Side-chain swaps in a minibinder against a DNA binding HTH domain-containing protein

The target was a DNA binding HTH domain-containing protein from Gammaproteobacteria.

Target sequence: MNQRLRSAAGHASGSAGDQASVLRSLDEVAAVHIQQVLDHTQGHKGQACEILGISRPALDRKIEKYQLRVMKR

Starting binder sequence: MKSSKSSSKREELKQVLRIVLKALSEEPDEIDADELKILITIVIDALKRAGGDGSFIEALQKLFDEVGDLSDDEVRSAIEKLKEILREILAS

Modelled complex:
């Protein structure tokens, strides 16, 4: 019986071009920055929104996009 | 002999500024008001870490406040203002 290979497929959808490498660099800088703001506000998303100047839904999308960690309150 | 610490923070600032400036120049249509505000806060933080001139920080804070109520057309104007400020910092 052959082993199932279905679970070995990663989420690597990446044929990354040169412009994708630039965007990755910006994403890396943004991810670090937003993580530092979330840490500074001790997981208070409302305070993080004020510092970043964005809405709560926009912050939540960034948290999901960058897989950021939010300190539990 | 202790100038390497200040030079390191300046080099980090330049790298952040070049990354942001390149993104603003190459893909301005992918930068909405929310993204622009995040980018301004990134630049302010990098300037503060490098001991940057307070006049640049004030200009960036003013631009940040102005972005809050912009239409799509006004976001493009704010992007050009940010690019100009970044070029001035890099030239300083």
């Amino acid at each position: 019986m052959n082993q199932r290979l279905r679970s070995a497929a990663g989420h690597a959808s990446g044929s990354a071009g040169d412009q994708a490498s630039v965007l990755r660099s910006l994403d890396e800088v943004a991810a670090v920055h937003i993580q530092q703001v979330l840490d500074h506000t001790q997981g208070h998303k409302g305070q993080a929104c004020e510092i970043l100047g964005i809405s709560r839904p926009a912050l939540d999308r960034k948290i999901e996009k960058y897989q950021l960690r939010v300190m539990k309150r | 002999m202790k100038s390497s610490k200040s030079s390191s923070k300046r080099e980090e600032l330049k790298q952040v500024l070049r990354i942001v400036l390149k993104a603003l120049s190459e893909e301005p249509d992918e930068i909405d008001a929310d993204e622009l505000k995040i980018l301004i806060t990134i630049v302010i933080d990098a300037l503060k870490r490098a001991g940057g001139d307070g006049s640049f920080i004030e200009a960036l804070q003013k631009l940040f406040d102005e972005v809050g109520d912009l239409s799509d057309d006004e976001v493009r104007s704010a992007i050009e203002k940010l690019k100009e400020i970044l070029r001035e910092i890099l030239a300083s």

All structures here were modeled, so read every effect on binding as a prediction, not a measurement.

The first variant was Leu39Phe+Phe64His. In the starting binder, Leu39 on helix 2 rested against target Leu26, and Phe64 on helix 3 covered target Leu52 and Gly53. The variant was predicted to be affinity-lowering, leaving the starting design as the incumbent. Phe39 still met Leu26, His64 hydrogen-bonded to the Leu52 backbone, and binder Asp34 reached target Ala58. A bulkier ring at 39 may have fitted poorly, but neither swap was tested alone.

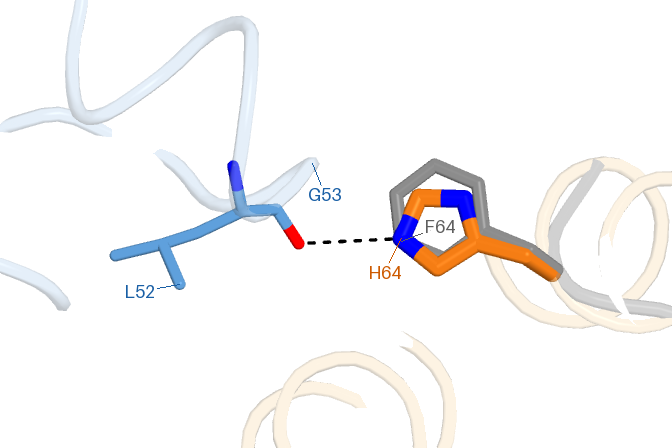
Phe64His near target Leu52 and Gly53, with the old binder laid onto the new pose, the old side chain gray, the new one orange and target residues blue. These views use one predicted model apiece and draw its polar contacts as dashes; some don't hold up in repeat predictions, and the text doesn't count them.

Next came Gln15Arg+Lys37Ala. Gln15 on helix 1 had no steady contact, while Lys37 on helix 2 lay against target Gly53 and hydrogen-bonded to its backbone. Predicted binding strength grew, and both swaps went into the new incumbent. Arg15 only grazed target Val29, Ala37 still touched Gly53 without the hydrogen bond, and binder Asp34 gained contact with target Ala58. The lysine's bond was apparently dispensable, though the contacts did not clearly explain the gain.

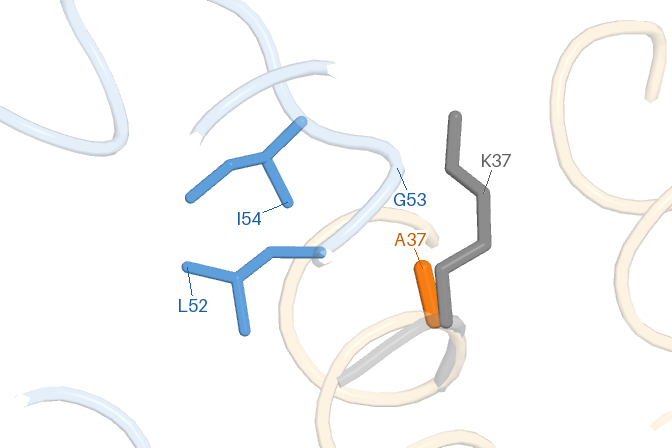
Lys37Ala beside target Leu52, Gly53 and Ile54.

Arg15Trp+Ile38Val changed the arginine grazing target Val29 and a helix 2 isoleucine nestled against target Ile34, Ile54 and Lys62. The computed direction for binding was downward, and the incumbent stayed. Trp15 made fuller contact with Val29, while Val38 kept both isoleucines, added target Leu52 and lost Lys62. The shorter valine may have filled this hydrophobic patch less well, although the tryptophan could also have contributed.

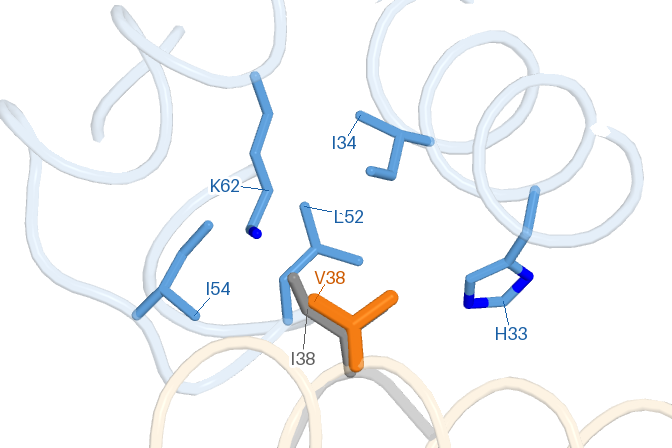
Ile38Val among target His33, Ile34, Leu52, Ile54 and Lys62.

Ile42Ala+Phe64His trimmed a helix 2 residue touching target Val29, Ala30 and His33, and again replaced the ring over target Leu52 and Gly53. The models marked this variant as affinity-enhancing, and it became the incumbent. Ala42 sat against His33 and hydrogen-bonded to it through the binder backbone, while His64 bonded to the Leu52 backbone. In the binder's loop, Glu27 gained a hydrogen bond to target Gln19 and Glu30 reached target Leu23, although binder Ile19 and Ala37 eased away from target Leu26 and Gly53, respectively. A small residue at 42 plausibly let the binder settle differently. Since Phe64His had also appeared in a losing variant, it was no guarantee of improvement.

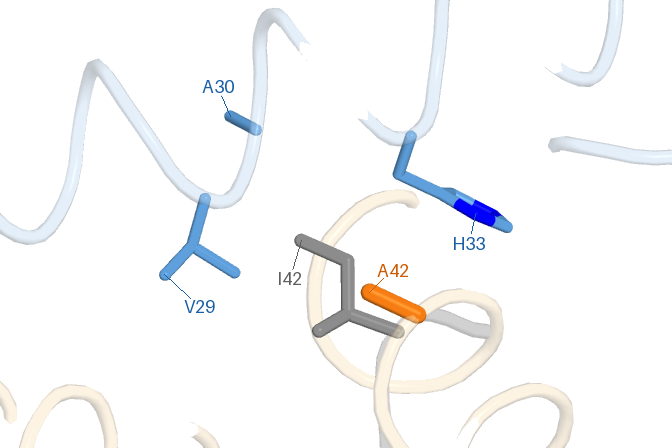
Ile42Ala facing target Val29, Ala30 and His33.

In Lys22Arg+Asp45Thr, the helix 1 lysine had leaned on target Val22, and the helix 2 aspartate had skimmed target His33 and Gln36. Predicted binding strength persisted at about the same level, so neither swap was kept. Arg22 still leaned on Val22, and Thr45 only brushed His33. Lysine and arginine both have long aliphatic stems, which probably served equally well against a valine.

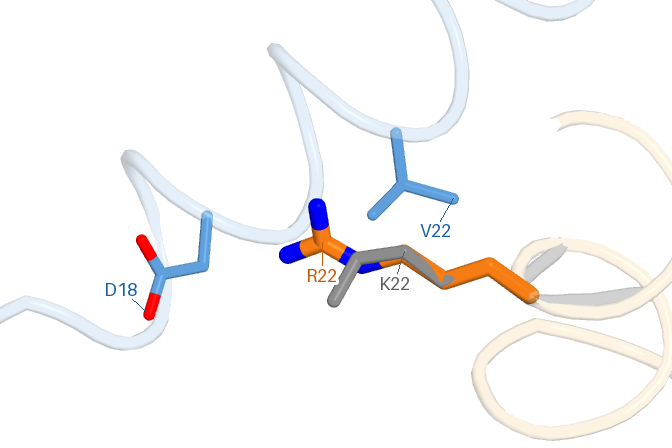
Lys22Arg near target Asp18 and Val22.

Thr41Ser+Asp45Thr paired the same swap of the lightly touching Asp45 with one at Thr41, a helix 2 residue that hydrogen-bonded to target His33 and contacted both it and target Leu52. Modeled binding moved in neither direction, and the incumbent stood. Ser41 kept those contacts and added a hydrogen bond to the backbone of target Ile51, while Thr45 rested on His33. The methyl group of Thr41 therefore seemed to matter little.

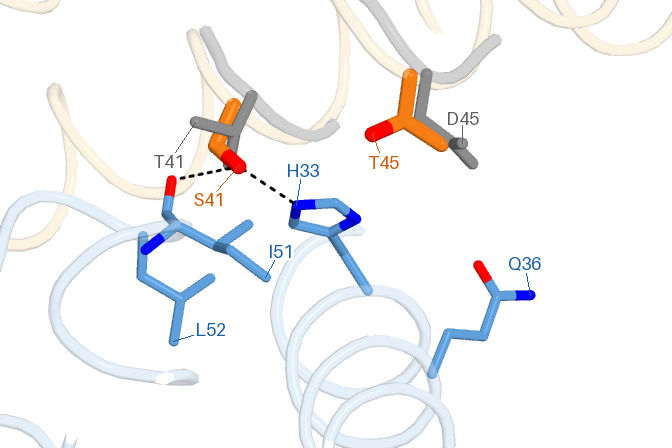
Thr41Ser+Asp45Thr with target His33, Gln36, Ile51 and Leu52.

Met1Pro+Lys22Arg altered the binder's first residue, which had no steady target contact, and the lysine against target Val22. The variant was predicted to be affinity-preserving and was not carried forward. Pro1 stayed out of the interface and Arg22 again met Val22, consistent with a remote swap combined with a conservative one.

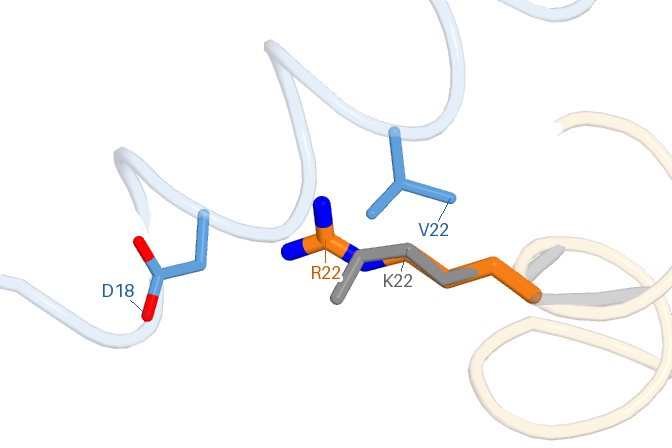
Lys22Arg in this variant, with target Asp18 and Val22.

Glu27Met+Ala42Tyr replaced the loop glutamate, which hydrogen-bonded to target Gln19 and touched target Leu23, and the alanine against target His33. Expected binding strength shrank sharply, and the incumbent remained. Met27 lay on target Val22 and Leu23, while Tyr42 contacted target Val29 and His33 and kept the backbone hydrogen bond. Binder Ile19 lost Val29, and binder Glu30 lost Leu23. The large tyrosine may have wedged the helices apart, though the methionine's share could not be separated.

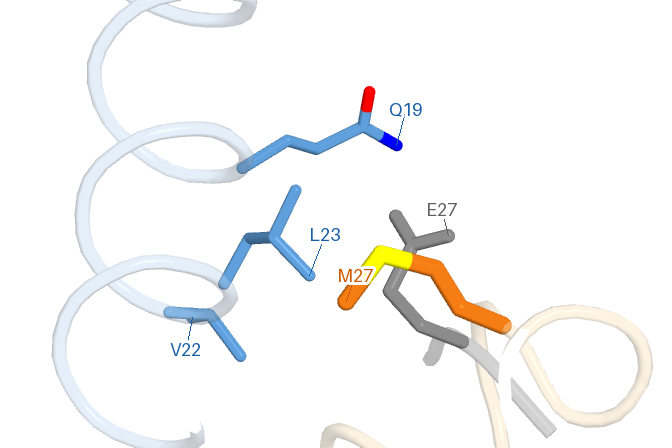
Glu27Met near target Gln19, Val22 and Leu23.

Lys5Glu+Lys83Ala removed lysines from helices 1 and 4, neither in steady contact with the target. The prediction showed no real shift in binding, so the incumbent was retained. Neither new residue reached the target. Elsewhere, binder Glu35 formed a salt bridge with target Arg24, while binder Lys22 and Glu27 let go of target Val22 and Gln19, respectively, suggesting that those edge contacts were loosely held.

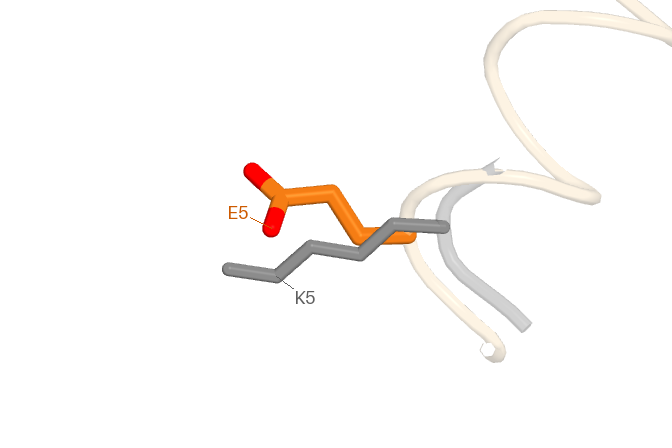
Lys5Glu, with no target residue close enough to draw.

Val16Thr+Glu27Phe involved a helix 1 valine that just reached target Val29 and the loop glutamate on target Gln19 and Leu23. It came out as affinity-preserving in the models and was set aside. Thr16 remained marginal, Phe27 spread over target Gln19, Val22 and Leu23, and binder Val20 picked up target Leu26. Extra nonpolar contact may have offset the lost hydrogen bond to Gln19, or that bond may have been worth little.

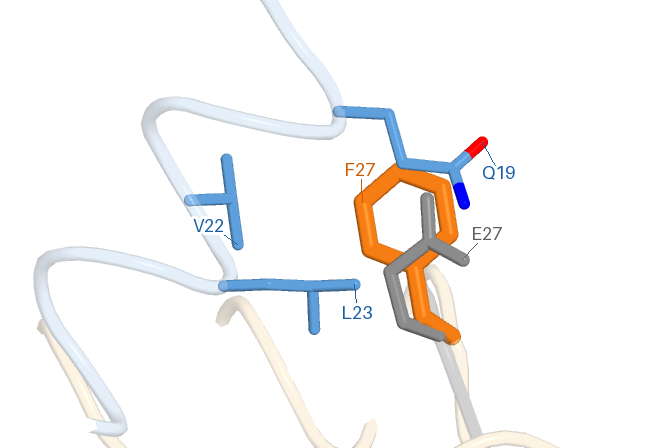
Glu27Phe beside target Gln19, Val22 and Leu23.

Both swaps in Asp34Tyr+Ala37Ile fell on helix 2. Binder Asp34 had touched target Ile54 and Ala58 and formed a salt bridge with target Arg61, while Ala37 had skimmed target Leu52, Gly53 and Ile54. Predicted binding strength fell steeply, and the incumbent held. The variant could not be placed reliably on the target, so its contacts were unknown. Losing a salt bridge while adding bulk at neighboring positions was one plausible cause.

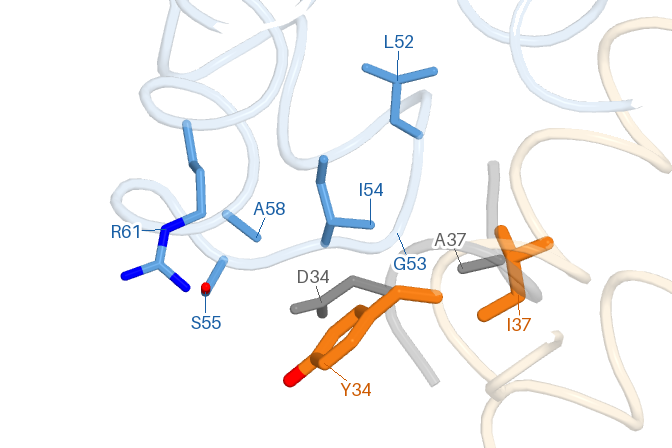
Asp34Tyr+Ala37Ile with target residues including Gly53, Ile54, Ala58 and Arg61.

Val16Ile+Ala37Leu enlarged two residues in faint contact, the valine with target Val29 and the alanine with target Leu52 through Ile54. Computed binding went neither up nor down appreciably, and nothing was kept. Ile16 still only grazed Val29, whereas Leu37 settled against Ile54. Position 37 apparently had room for a larger side chain, so size there was unlikely to explain the previous result by itself.

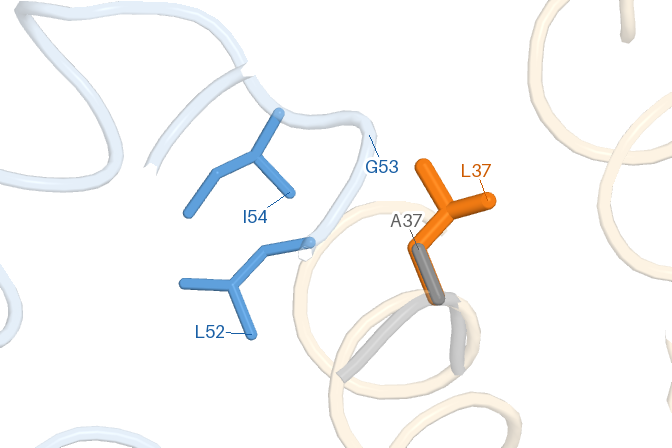
Ala37Leu next to target Leu52, Gly53 and Ile54.

Ala23Phe+Glu27Ser changed a helix 1 alanine sitting on target Leu26 and the glutamate on target Gln19 and Leu23. The variant was predicted to be strongly affinity-lowering and was dropped. Binder Phe23 touched target Leu23 and Leu26, but Ser27 had no steady contact. Binder Ile19 regained Leu26, while the loop's Glu30 and Ile31 lost Leu23 and Leu26, respectively, and binder Glu35 moved away from target Asp27. The ring may have pushed the loop off these leucines, with serine too short to compensate.

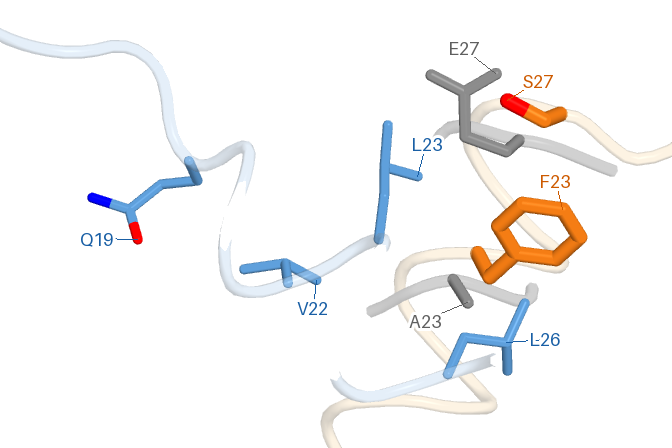
Ala23Phe+Glu27Ser facing target Gln19, Val22, Leu23 and Leu26.

In Glu35Tyr+Ile38Met, the helix 2 glutamate had formed a salt bridge with target Lys62 while lying near the like-charged target Asp27, and Ile38 had contacted target Ala30, Ile34, Ile54 and Lys62. Modeled binding strength shrank greatly, leaving the incumbent in place. Tyr35 lay on target Leu26 and Ala30 and hydrogen-bonded to Asp27. Met38 touched target Ala30, His33 and Ile34 but gave up Ile54 and Lys62. The new contacts probably could not repay the loosened hold on that side of the site.

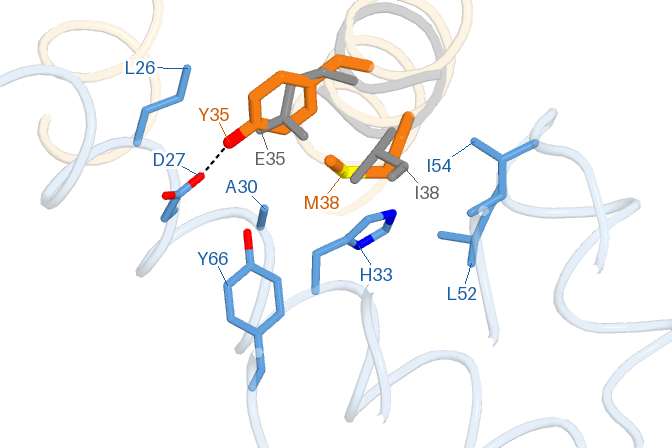
Glu35Tyr+Ile38Met among target residues including Leu26, Asp27, Ala30, His33 and Ile54.

Glu27Met+Ile38Arg replaced the glutamate on target Gln19 and Leu23 and the isoleucine enclosed by target Ala30, Ile34, Ile54 and Lys62. The predicted direction for binding was steeply downward, and the incumbent stayed. No dependable arrangement of the complex emerged, so there were no contacts to read. Burying a long, charged arginine in a hydrophobic patch beside a lysine would likely be costly, although Glu27Met was again not isolated.

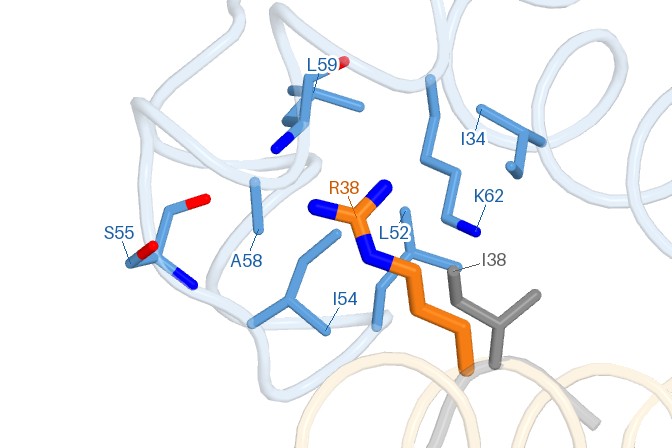
Ile38Arg, with the variant laid onto the earlier design's pose, near target residues including Ile34, Ile54, Leu59 and Lys62.

Lys9Ala+Glu35Asp changed a helix 1 lysine with no steady contact and the glutamate between target Asp27 and Lys62. The models classed it as affinity-preserving, and it was not adopted. Asp35 kept the Lys62 salt bridge and no longer crowded Asp27, while binder Lys22 and Glu27 again released target Val22 and Gln19. Reduced repulsion may have balanced those losses, or all these changes may have been minor.

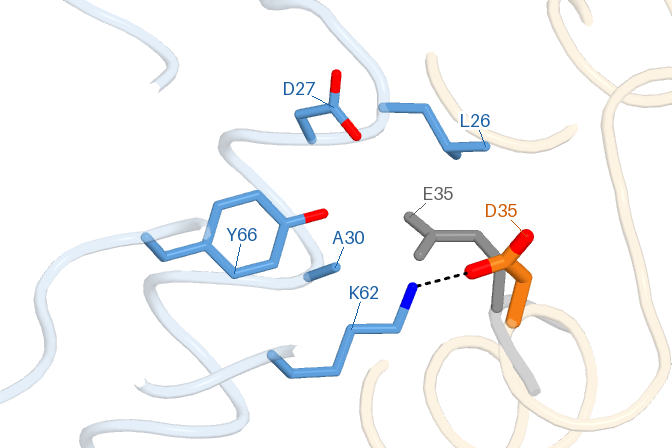
Glu35Asp with target Leu26, Asp27, Ala30, Lys62 and Tyr66.

Glu35Lys+Asp45Glu reversed the charge between target Asp27 and Lys62 and lengthened the aspartate skimming target His33 and Gln36. Expected binding strength held about steady, so the incumbent was unchanged. Lys35 now formed a salt bridge with Asp27 but sat near target Lys65, Glu45 only brushed His33, and binder Asp34 lost its salt bridge to target Arg61. With both charges nearby on the target, either sign at 35 seemed to bring attraction along with repulsion.

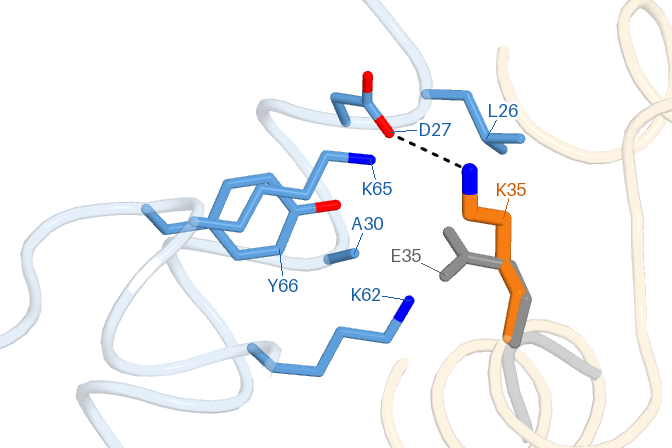
Glu35Lys near target residues including Asp27, Lys62 and Lys65.

Glu27Ala+Thr41His shortened the glutamate on target Gln19 and Leu23 and replaced the threonine on target His33 and Leu52. Predicted binding showed no clear movement, and neither swap was kept. Ala27 still touched Gln19 and Leu23 without a hydrogen bond. His41 preserved the hydrogen bond to His33 and traded Leu52 for target Ile51. As with serine, a polar partner for His33 appeared to be enough.

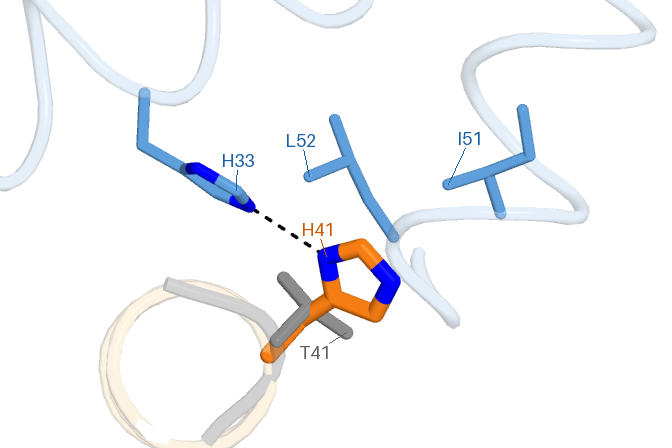
Thr41His beside target His33, Ile51 and Leu52.

The best design overall was the incumbent carrying Gln15Arg+Lys37Ala+Ile42Ala+Phe64His. It was predicted to bind better than the start, and its interface was modeled with confidence.

Final binder sequence: MKSSKSSSKREELKRVLRIVLKALSEEPDEIDADELAILITAVIDALKRAGGDGSFIEALQKLHDEVGDLSDDEVRSAIEKLKEILREILAS

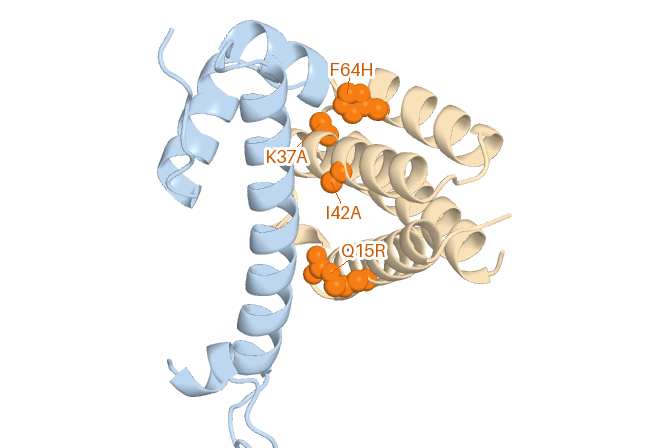
The whole final complex, with the target pale blue, the binder pale orange and side chains that differ from the start as orange spheres.

For this target, the predictions favored a close, largely hydrophobic fit centered on binder helix 2. Ile38 filled the patch formed by target Ala30, Ile34, Ile54 and Lys62, and every variant replacing it, whether with valine, methionine or arginine, fared worse. Binder Ala23, Ile31 and Leu39 surrounded target Leu26, while binder Ile19 covered target Ser25 and Val29. At target His33, the models favored a small residue at 42 and accepted threonine, serine or histidine as a hydrogen-bonding partner at 41.

Around that core, binder His64 bonded to the backbone of target Leu52, and binder Asp34 lay against target Ile54 and Ala58, although its salt bridge to Arg61 could be lost without a clear predicted cost. Position 35 accepted either charge, 37 accepted alanine or leucine, and 16, 22 and 45 tolerated modest swaps. Position 27 tolerated alanine and phenylalanine, while methionine and serine appeared only in much poorer variants.

The predictions argued against aromatic bulk at binder positions 23, 34, 35, 39 and 42, and against shortening Ile38 or putting a charge there. Because every swap came paired with another, these are inferences about each position, but together they favored keeping the isoleucine anchor and leaving the closely fitting alanines small.